# Reading an Antibody Interface on a DUF47 Domain-Containing Protein

The target is a DUF47 domain-containing protein from Bacillota, and the binder is an antibody Fv.

Target sequence: MGWNLKPKEDKFYELFRDSSEIVCSGATVLLDAMDEYERMPEKLVEINRLEDEGDSVIQTILDKLNQTFLTPFDREDIYTLARELDRILDHIHGTIEKMVLYRTGRPTSDVRELAAVLLKATEEIKQVILKLEDLKANYDQVLQRCEMIKQFENKGDHLYRLGVATLFDQVKDPIEVIKWKEVYEHLETALDHCEDVANLLKGVALKYA

Starting binder, heavy chain (H:) and light chain (L:), each numbered sequentially: VH: EVQLVESGGGLIQPGGSLRLSCAASGLRVSKQRMHWVRQAPGKGLEWVSVLDKDGNTYYADSVKGRFTISRNNSKNTLYLQMNSLRAEDTAIYYCARLRIPDNNSWGQGTLVTVSS VL: DIQMTQSPSSVSASVGDRVTITCRASQGFPNLLAWYQQKPGKAPQLLIYAAKYLESGVPPRFSGSGSGTDFTLTITSLQPEDFASYYCQQFDLRPRATFGGGTKVEIK

Modelled complex:
């Protein structure tokens, strides 16, 4: 009859949805900050709050992993996904903090475009995570969206390389080069982590489709 | 809710050593810029040291070479190793997360008294 | 090194009074200046961040202003719970924190 044949710990999916929403919100704040440099200190307050919320969700995932015998997919993949989501937000925070602390001034259109590409990548990550509970029904969409994330990372890598080359070629003050290079590196590293998330989620889909 | 709880204070003779601990909950010390700030009796706040997420450390000139800030990530605990203590090191020592620009958290402090 | 000079060192005031506290940095910095309130036997609490923004839960009778090297904290109508010590604080580029000398607001 109905012994609890499906003991469920659906909390992992809910927690990952919460984490991905926080990351996406962080990328939104970052893009808004690129358009409103004069309000960057207020944007940094908002990112600080999101980072605290994100850290709390990630810690809850890690605590449940230690307490749960049956997980919805491989424990190593759960740990890695949590860690990678945390790192995306960490680099979003680093971008805004450095722009405030270094008084960089308004970003170029290239820096803004990198932030816009990062937002799109995080939006796709959120969509993939929303579909993980039913991989049989969503398999093709998951693979398609993971490929879109990879394409966004490729575009971001191109923008990063061109932007840094332009800094070295056209900016005379080496202090300004160093400041902006650090901003570019945070944005590119955030996108690298987005690609790592996509590769991980593609692997999860292939295992469980 | 963030909580920072300092311990390890006490009475010590000049030239002695002491290690302060700050047990954290509600935040990960490995992901924060963590500070020690002290306050001598009847005096103002004096910044002592910071440890950032990347492991970089910075110290006030008054303590450089004598104090070492560190953390243990698995215990979620920040430390201040204080060597070659002097009478002027007598203070309440606070563990703090001092954000840029806001959302700061402080412990209640631990008293260190350096006296013969 | 950056020095923060805070004045006055103390002020005697009555409930309802307007109190103004100033903080001067020895060099110009990003407008990241913070104001803290500290009651006896308690840890400091953040009031104002980035020179002018109120921390969550801080009453609107507190306000901050200034830029560059000169900053002001104003309490427009002192309440009994406002008798405390107040500190300004700035970050340098590493970032290290630097505190002002403090201002004690006492009941007259």
């Amino acid at each position: 009859m109905g012994w609890n044949l499906k003991p469920k710990e659906d909390k992992f999916y809910e927690l990952f949805r919460d984490s991905s929403e926080i990351v996406c919100s962080g990328a939104t704040v970052l893009l808004d900050a690129m358009d409103e440099y004069e309000r960057m200190p207020e944007k940094l307050v908002e990112i600080n709050r999101l980072e605290d919320e994100g850290d709390s969700v990630i810690q809850t995932i890690l605590d449940k992993l230690n307490q749960t015998f049956l997980t919805p997919f491989d424990r190593e993949d759960i740990y890695t996904l949590a860690r990678e989501l945390d790192r995306i937000l960490d680099h979003i925070h680093g971008t805004i903090e450095k722009m405030v602390l270094y008084r960089t001034g308004r970003p170029t259109s290239d820096v803004r475009e990198l932030a816009a590409v990062l937002l799109k990548a995080t939006e796709e990550i959120k969509q993939v995570i929303l579909k993980l509970e039913d991989l049989k029904a969503n398999y093709d969409q998951v693979l398609q969206r993971c490929e879109m994330i990879k394409q966004f990372e490729n575009k971001g890598d191109h923008l990063y390389r061109l932007g840094v080359a332009t800094l070295f070629d056209q900016v005379k003050d080496p202090i300004e080069v160093i400041k902006w290079k650090e901003v570019y590196e945070h944005l590119e590293t955030a996108l690298d982590h987005c690609e790592d998330v996509a590769n991980l989620l593609k692997g999860v889909a292939l295992k469980y489709a | 809710e963030v909580q920072l709880v300092e311990s390890g204070g006490g009475l010590i003779q000049p030239g002695g050593s002491l290690r302060l601990s700050c047990a954290a909950s509600g935040l990960r010390v490995s992901k924060q810029r963590m500070h020690w700030v002290r306050q001598a009796p009847g005096k103002g706040l004096e910044w002592v040291s910071v440890l950032d997420k990347d492991g970089n450390t910075y110290y006030a000139d008054s303590v450089k070479g004598r104090f070492t800030i560190s953390r243990n990530n698995s215990k979620n605990t920040l430390y201040l190793q204080m060597n070659s203590l002097r009478a002027e090191d007598t203070a309440i020592y606070y563990c703090a997360r001092l954000r840029i620009p806001d959302n700061n958290s402080w412990g209640q402090g631990t008293l260190v008294t350096v006296s013969s | 090194d950056i020095q923060m000079t805070q004045s006055p060192s103390s002020v005697s005031a009555s409930v309802g009074d307007r109190v103004t506290i100033t903080c001067r940095a020895s060099q110009g910095f990003p407008n990241l200046l913070a104001w803290y309130q500290q009651k006896p036997g308690k840890a400091p609490q953040l009031l104002i961040y980035a020179a002018k923004y109120l921390e969550s839960g801080v009453p609107p009778r507190f306000s901050g202003s200034g830029s560059g090297t000169d900053f002001t904290l104003t309490i427009t109508s002192l309440q009994p719970e406002d008798f405390a010590s107040y500190y300004c604080q700035q970050f340098d580029l590493r970032p290290r924190a630097t505190f002002g000398g403090g201002t004690k607001v006492e009941i007259k």

Every structure, contact and binding outcome described here is the output of a structure prediction model; none was measured in a laboratory.

## Round 1: H:R99Q, L:F29L and L:L93Y

This round combines three substitutions, H:R99Q in CDR-H3, L:F29L in CDR-L1 and L:L93Y in CDR-L3. The variant is predicted to bind far worse than the parent sequence, which is kept. In the parent, H:Arg99 forms a salt bridge with the target's Asp52 and a side-chain hydrogen bond to the backbone of Asn48. H:Gln99 has only a slight contact with Arg49. L:Tyr93 trades Leu101 for Pro41, Leu44 and Val100, while L:Leu29 loses a faint contact with Arg103. The whole pose shifts, so no single change can be blamed, though losing a positive charge opposite Asp52 probably hurts.

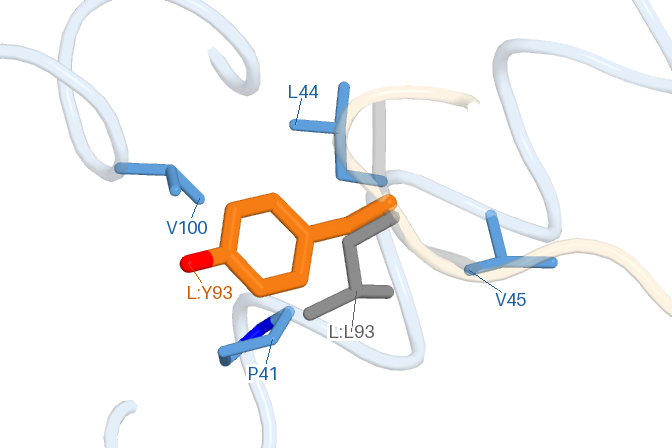
L:L93Y, with the old side chain in gray, the new one in orange and target residues Pro41, Leu44, Val45 and Val100 in blue; the old binder is laid onto the new pose. Dashes in these pictures mark polar contacts in a single prediction; some don't hold up in repeat predictions, and the text doesn't count them.

## Round 2: H:P101R, L:P30T and L:A50G

Here H:P101R in CDR-H3 is joined by L:P30T in CDR-L1 and L:A50G in CDR-L2. The trio underperforms the parent sequence in silico by a wide margin, and the parent stays. H:Pro101 rests against the target's Leu44 and Val45; H:Arg101 touches Pro41 and Leu44 instead. L:Thr30 nearly loses Arg103, and L:Gly50 gives up a weak contact with Pro41. Elsewhere, H:Lys31 loses its salt bridge with Asp55, and H:Arg99 its hydrogen bond to Asn48. A plausible contributor is the charged arginine placed among nonpolar residues, but the three changes are not separated.

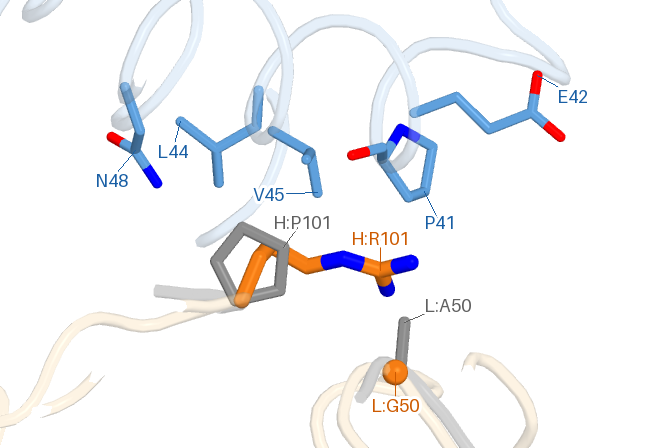
H:P101R and L:A50G near target residues Pro41, Glu42, Leu44, Val45 and Asn48.

## Round 3: H:R28E, H:R33L and L:A50M

Two CDR-H1 substitutions, H:R28E and H:R33L, come with L:A50M in CDR-L2. Predicted binding is far worse, so the parent sequence is unchanged. In the parent, H:Arg33 forms a salt bridge with the target's Glu97, H:Arg28 lies near Gln59, and L:Ala50 lightly touches Pro41. The model gives no reliable placement for the variant, so its new contacts cannot be read. Leucine cannot replace arginine's charge opposite Glu97, which may be part of the problem.

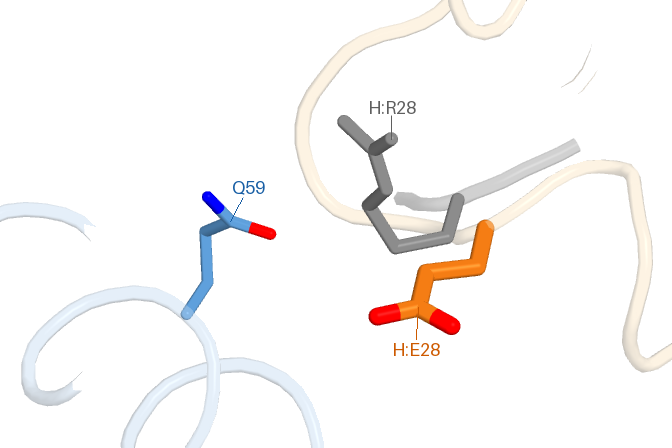
H:R28E beside target residue Gln59, with the variant laid onto the earlier design's pose.

## Round 4: H:I100F

A single substitution, H:I100F, changes the middle of CDR-H3. It is predicted to bind far worse, and the parent sequence carries on. H:Ile100 packs against the target's Leu44, and its backbone hydrogen-bonds to Asn48. H:Phe100 keeps Leu44 and adds Val100, but the backbone bond disappears. So does the hydrogen bond from H:Arg99 to Asn48, along with the packing of L:Leu93 on Leu101. Phenylalanine's bulk may be too much for this position, even though it is just as greasy as isoleucine.

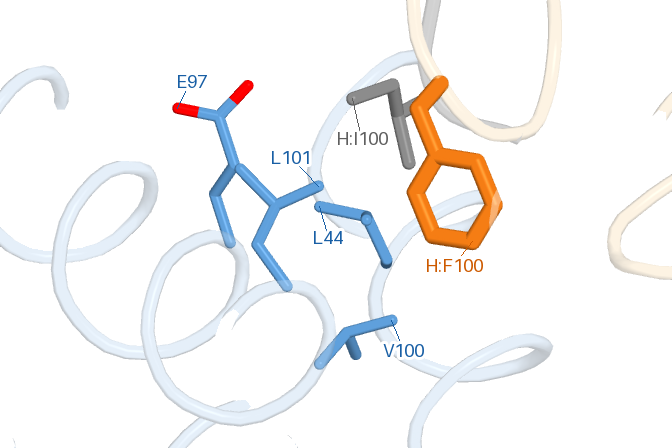
H:I100F among target residues Leu44, Glu97, Val100 and Leu101.

## Round 5: H:K31R, H:I100N and L:Y49F

This variant carries H:K31R in CDR-H1, H:I100N in CDR-H3 and L:Y49F in the light-chain framework. In silico it falls far short of the parent sequence, which is retained. H:Lys31 starts with salt bridges to the target's Asp55 and Asp86, H:Ile100 packs on Leu44, and L:Tyr49 packs on Val45. The variant's pose is too uncertain to show what replaces them. Polar asparagine is a poor substitute for isoleucine against Leu44, a likely but unproven factor; H:K31R preserves the positive charge.

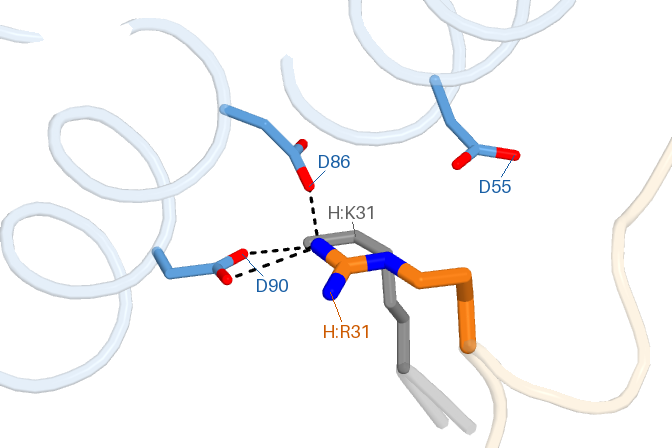
H:K31R facing target residues Asp55, Asp86 and Asp90.

## Round 6: L:P30L

The only change is L:P30L in CDR-L1. It is predicted to bind about as well as the parent sequence, which therefore stays in place. L:Pro30 packs on the target's Arg103; L:Leu30 keeps that contact and reaches Leu101 too. In CDR-L3, L:Leu93 gains Tyr102 and L:Pro95 gains Leu101. The extra contacts bring no predicted advantage, and the model does not show why.

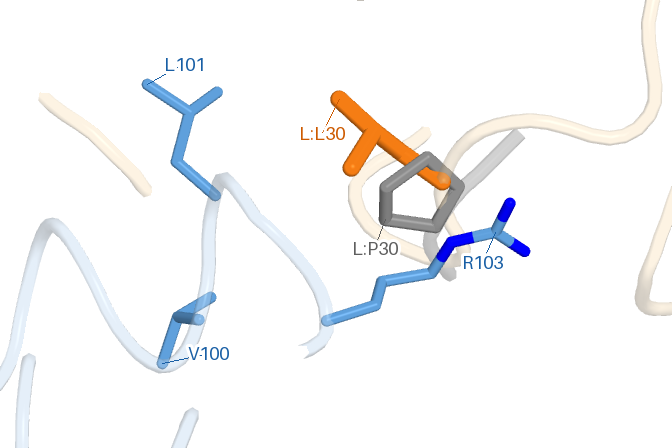
L:P30L near target residues Val100, Leu101 and Arg103.

## Round 7: H:R99L, H:P101I and L:L32S

Two CDR-H3 substitutions, H:R99L and H:P101I, are paired with L:L32S in CDR-L1. The combination is predicted to bind far worse, leaving the parent sequence as it was. The contacts at stake are H:Arg99 with the target's Asn48 and Asp52, H:Pro101 with Leu44 and Val45, and L:Leu32 with Val100. No trustworthy pose emerges for the variant. Leucine at H:99 cannot pair with the acidic Asp52, which may contribute, but the round does not weigh that against the other two changes.

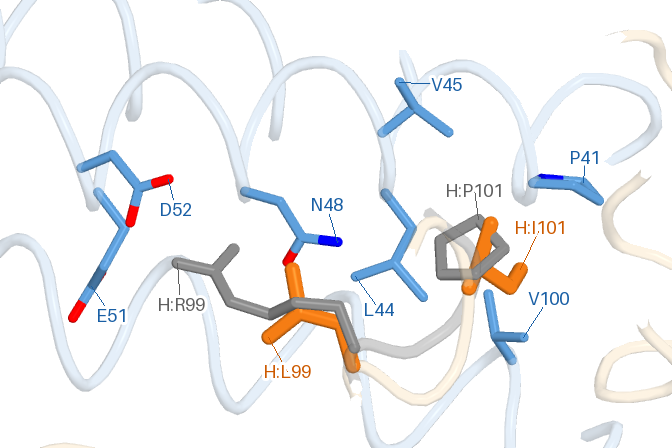
H:P101I and H:R99L with target residues Pro41, Leu44, Val45, Asn48, Glu51, Asp52 and Val100.

## Round 8: H:R99W

H:R99W is made alone, again in CDR-H3. The variant underperforms in silico by a large margin, and the parent sequence is kept. H:Arg99 provides the salt bridge with the target's Asp52 and the hydrogen bond to the backbone of Asn48. The tryptophan variant has no dependable pose, so its own contacts are unknown. With nothing else altered, the predicted loss belongs to this substitution: tryptophan is large and aromatic but uncharged, and probably cannot stand in for arginine beside an acid.

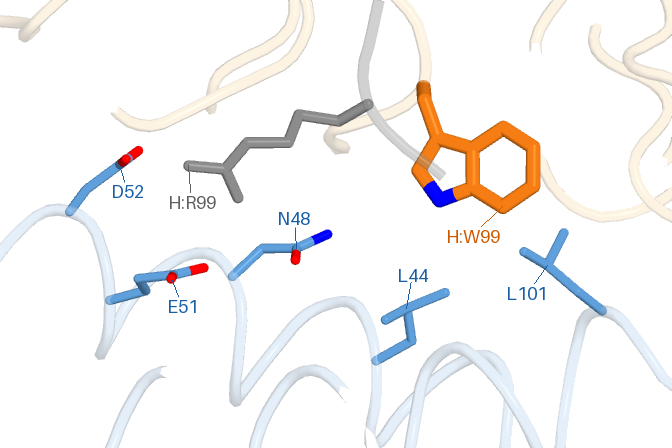
H:R99W with target residues Leu44, Asn48, Glu51, Asp52 and Leu101.

## Round 9: H:K31H, H:K53Y and L:Y53K

Three positions change together: H:K31H in CDR-H1, H:K53Y in CDR-H2 and L:Y53K in CDR-L2. The result is predicted to bind worse than the parent sequence, which remains. H:Lys31 holds salt bridges to the target's Asp55 and Asp86, whereas H:His31 keeps just a hydrogen bond to Asp86. H:Lys53, lightly touching Glu51, Asp90 and His93, gives way to a tyrosine with no stable contact. L:Lys53 exchanges packing on Glu42 for a salt bridge with it. The heavy chain surrenders positive charge near several acids, which may outweigh the new light-chain pairing.

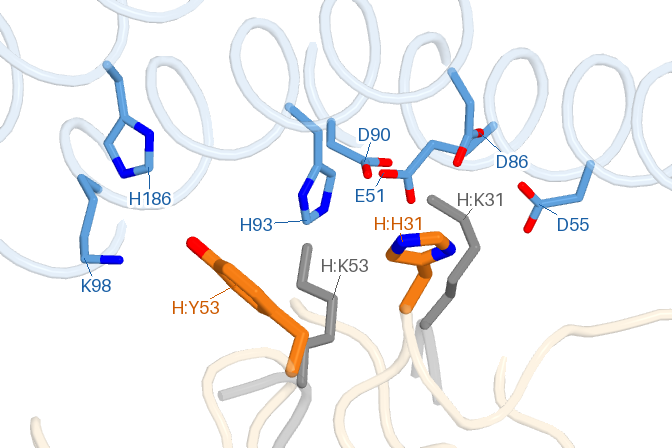
H:K31H and H:K53Y near target residues Glu51, Asp55, Asp86, Asp90, His93, Lys98 and His186.

## Round 10: H:P101A

H:P101A is tested on its own in CDR-H3. It is predicted to bind better, and becomes the new parent sequence. H:Pro101 packs on the target's Leu44 and Val45; H:Ala101 keeps only Leu44. Two hydrogen bonds to Asn48 also vanish, one from the side chain of H:Arg99 and one from the backbone of H:Ile100. In return, H:Ile100 packs on Glu97 and Leu101. A smaller side chain at H:101 may let the neighbouring isoleucine settle better, although the contact changes alone do not settle the matter.

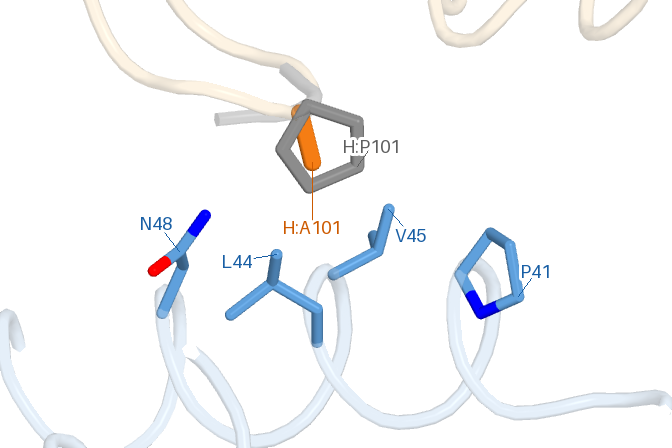
H:P101A with target residues Pro41, Leu44, Val45 and Asn48.

## Round 11: H:K31R, H:I100L and L:F29N

On the new parent sequence, H:K31R in CDR-H1 and H:I100L in CDR-H3 are combined with L:F29N in CDR-L1. The trio outperforms its parent in silico and is carried forward. H:Lys31 bridges the target's Asp86 and Asp90; H:Arg31 bridges Glu51, Asp55 and Asp86. H:Leu100 keeps Glu97 and Leu101 but drops Leu44. L:Phe29 barely meets Arg103, whereas L:Asn29 packs on it and hydrogen-bonds to the backbone of Leu101. Arginine's charge suits this acidic patch, but the gain cannot be divided among the three substitutions.

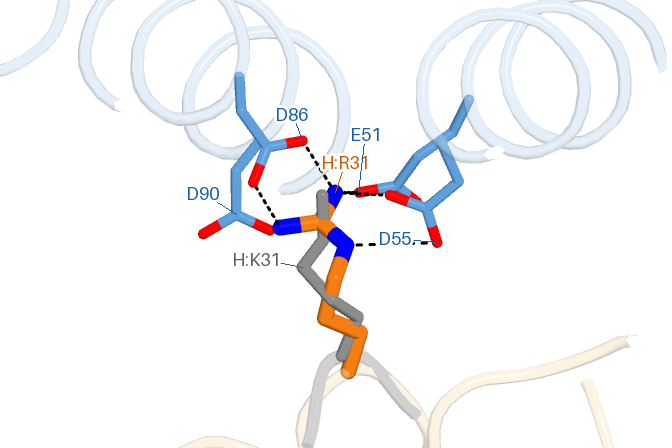
H:K31R facing target residues Glu51, Asp55, Asp86 and Asp90.

## Round 12: H:D102N

This round makes one change, H:D102N, near the end of CDR-H3. Predicted binding is about the same, so the parent sequence does not move. Both H:Asp102 and H:Asn102 pack on the target's Val45. Nearby, H:Asn103 gains a hydrogen bond to Asp52, while H:Arg31 loses salt bridges with Glu51 and Asp55. These shifts may offset one another, leaving little net effect.

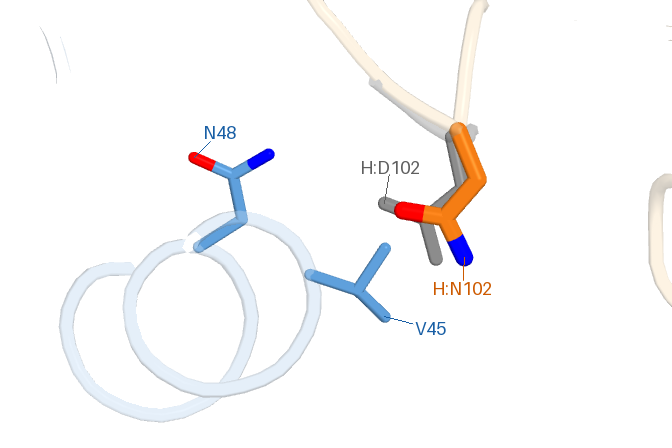
H:D102N beside target residues Val45 and Asn48.

## Round 13: H:Q32K, H:D102N and L:P30L

H:D102N returns, now with H:Q32K in CDR-H1 and L:P30L in CDR-L1. Together they are predicted to bind better, giving a new parent sequence. H:Gln32 has no lasting target contact; H:Lys32 packs on the target's Glu51 and forms a salt bridge with Asp55. H:Asn102 keeps Val45 and hydrogen-bonds to Asn48 through both backbone and side chain. L:Leu30 packs on Tyr37, Met40 and Val100. Meanwhile H:Arg31 loses three salt bridges and sits close to the like-charged Arg87. The new positive charge at H:32 probably helps among these acids, but it was not tested alone.

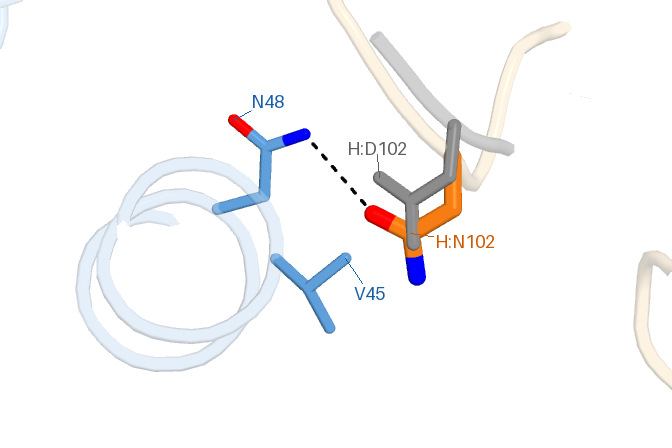
H:D102N beside target residues Val45 and Asn48, here in the combined variant.

## Round 14: H:R28D

H:R28D reverses a charge in CDR-H1. The variant is predicted to bind about as well as the parent sequence, which is retained. H:Arg28 packs on the target's Asp55 and Gln59 and bridges Asp55 and Asp86; H:Asp28 has no steady contact. H:Lys53 also stops packing on Asp90. One possible compensation is that H:Lys32 gains a salt bridge with Glu51. Even so, the listed contacts do not fully explain how so marked a change is tolerated.

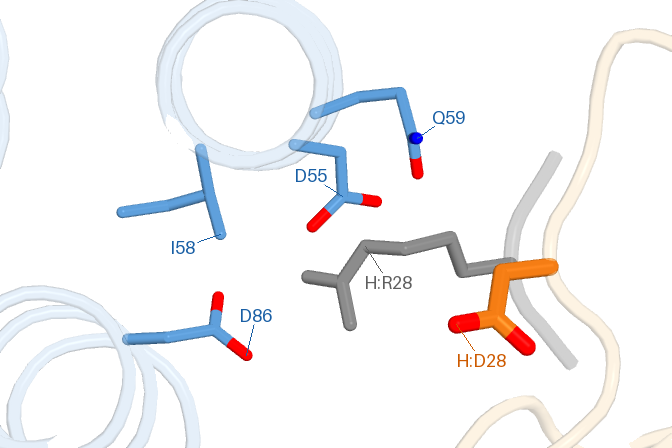
H:R28D with target residues Asp55, Ile58, Gln59 and Asp86.

## Round 15: L:L93G

L:L93G removes a side chain from CDR-L3. It is predicted to bind better than the parent sequence and replaces it. L:Leu93 packs on the target's Tyr102, while L:Gly93 only grazes Leu101 and Tyr102. The contacts shrink, so they do not explain the gain; perhaps the smaller residue eases crowding here.

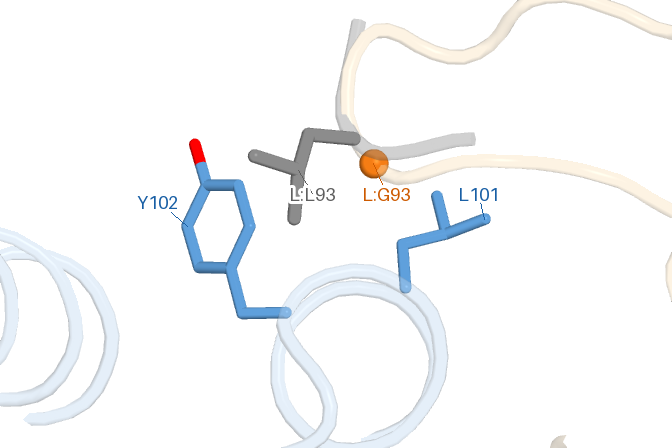
L:L93G near target residues Leu101 and Tyr102.

## Round 16: H:R99K, H:L100I and L:L32V

The substitutions are H:R99K and H:L100I in CDR-H3 with L:L32V in CDR-L1. The variant is predicted to bind far worse, and the parent sequence stands. H:Lys99 reproduces the listed contacts of H:Arg99 with the target's Asn48, Glu51 and Asp52. H:Ile100 loses only Val100, and L:Val32 swaps Pro41 and Leu44 for Val100. H:Arg28 loses its salt bridges with Asp55 and Asp86, although Round 14 shows that this position tolerates change. The contacts therefore leave the size of the drop unexplained.

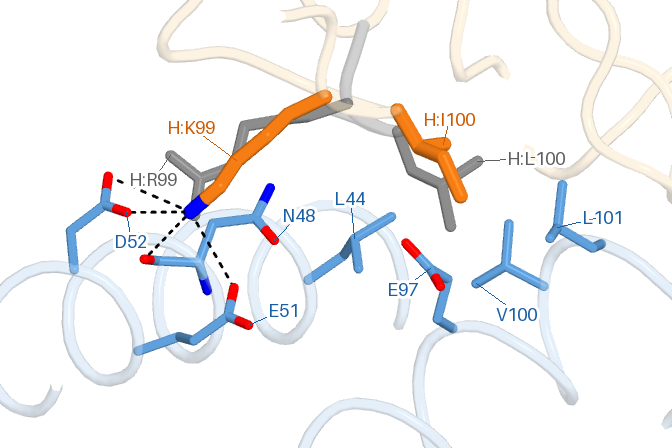
H:L100I and H:R99K with target residues Leu44, Asn48, Glu51, Asp52, Glu97, Val100 and Leu101.

## The Final Design

The best design overall is the Round 15 variant, predicted to bind far better than the starting binder.

Final binder, heavy and light chains: VH: EVQLVESGGGLIQPGGSLRLSCAASGLRVSRKRMHWVRQAPGKGLEWVSVLDKDGNTYYADSVKGRFTISRNNSKNTLYLQMNSLRAEDTAIYYCARLRLANNNSWGQGTLVTVSS VL: DIQMTQSPSSVSASVGDRVTITCRASQGNLNLLAWYQQKPGKAPQLLIYAAKYLESGVPPRFSGSGSGTDFTLTITSLQPEDFASYYCQQFDGRPRATFGGGTKVEIK

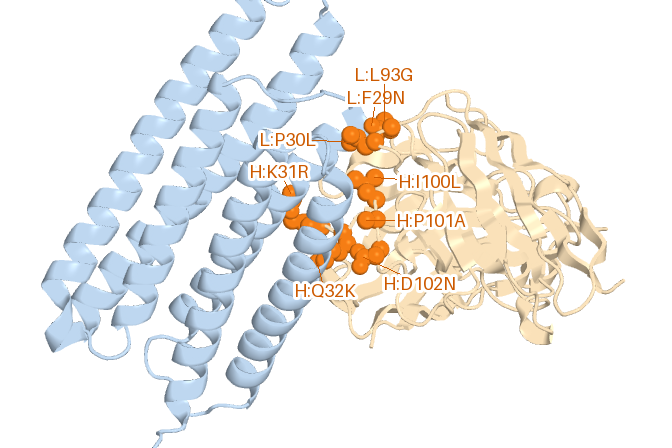
The whole final complex, with the target in pale blue, the binder in pale orange and the side chains that differ from the start as orange spheres.

## What This Target Wants from a Binder

The predictions favor a positively charged heavy chain facing the target's acidic helices. In the final model, H:Arg31, H:Lys32, H:Arg33, H:Lys53, H:Arg97 and H:Arg99 all form salt bridges with acids among Glu51, Asp52, Asp55, Asp90 and Glu97. H:99 is the clearest case: glutamine, leucine, tryptophan and even lysine all accompany large predicted losses, though only tryptophan was tested alone. Arginine is the choice to keep. H:28 is more forgiving, since aspartate alone changes little.

At the tip of CDR-H3, H:100 calls for a nonpolar side chain of moderate size. Leucine appears in the improved designs, and phenylalanine alone is strongly disfavored. H:101 favors small alanine over proline; arginine and isoleucine appear only in failing combinations. Asparagine at H:102 is acceptable, but is no clear gain by itself.

The light chain covers a less polar area around Pro41, Leu44, Val100 and Leu101. Leucine suits L:30 and is the safe choice at L:32, where serine and valine were tried only in poor combinations. Asparagine at L:29 belongs to a successful trio, and glycine at L:93 is favored on its own. The designs to avoid, on these predictions, are those that remove positive charge opposite the acids or add bulk to the tip of CDR-H3. Gaining contacts is not a reliable guide by itself: some variants gain them without benefit, and others lose them and improve.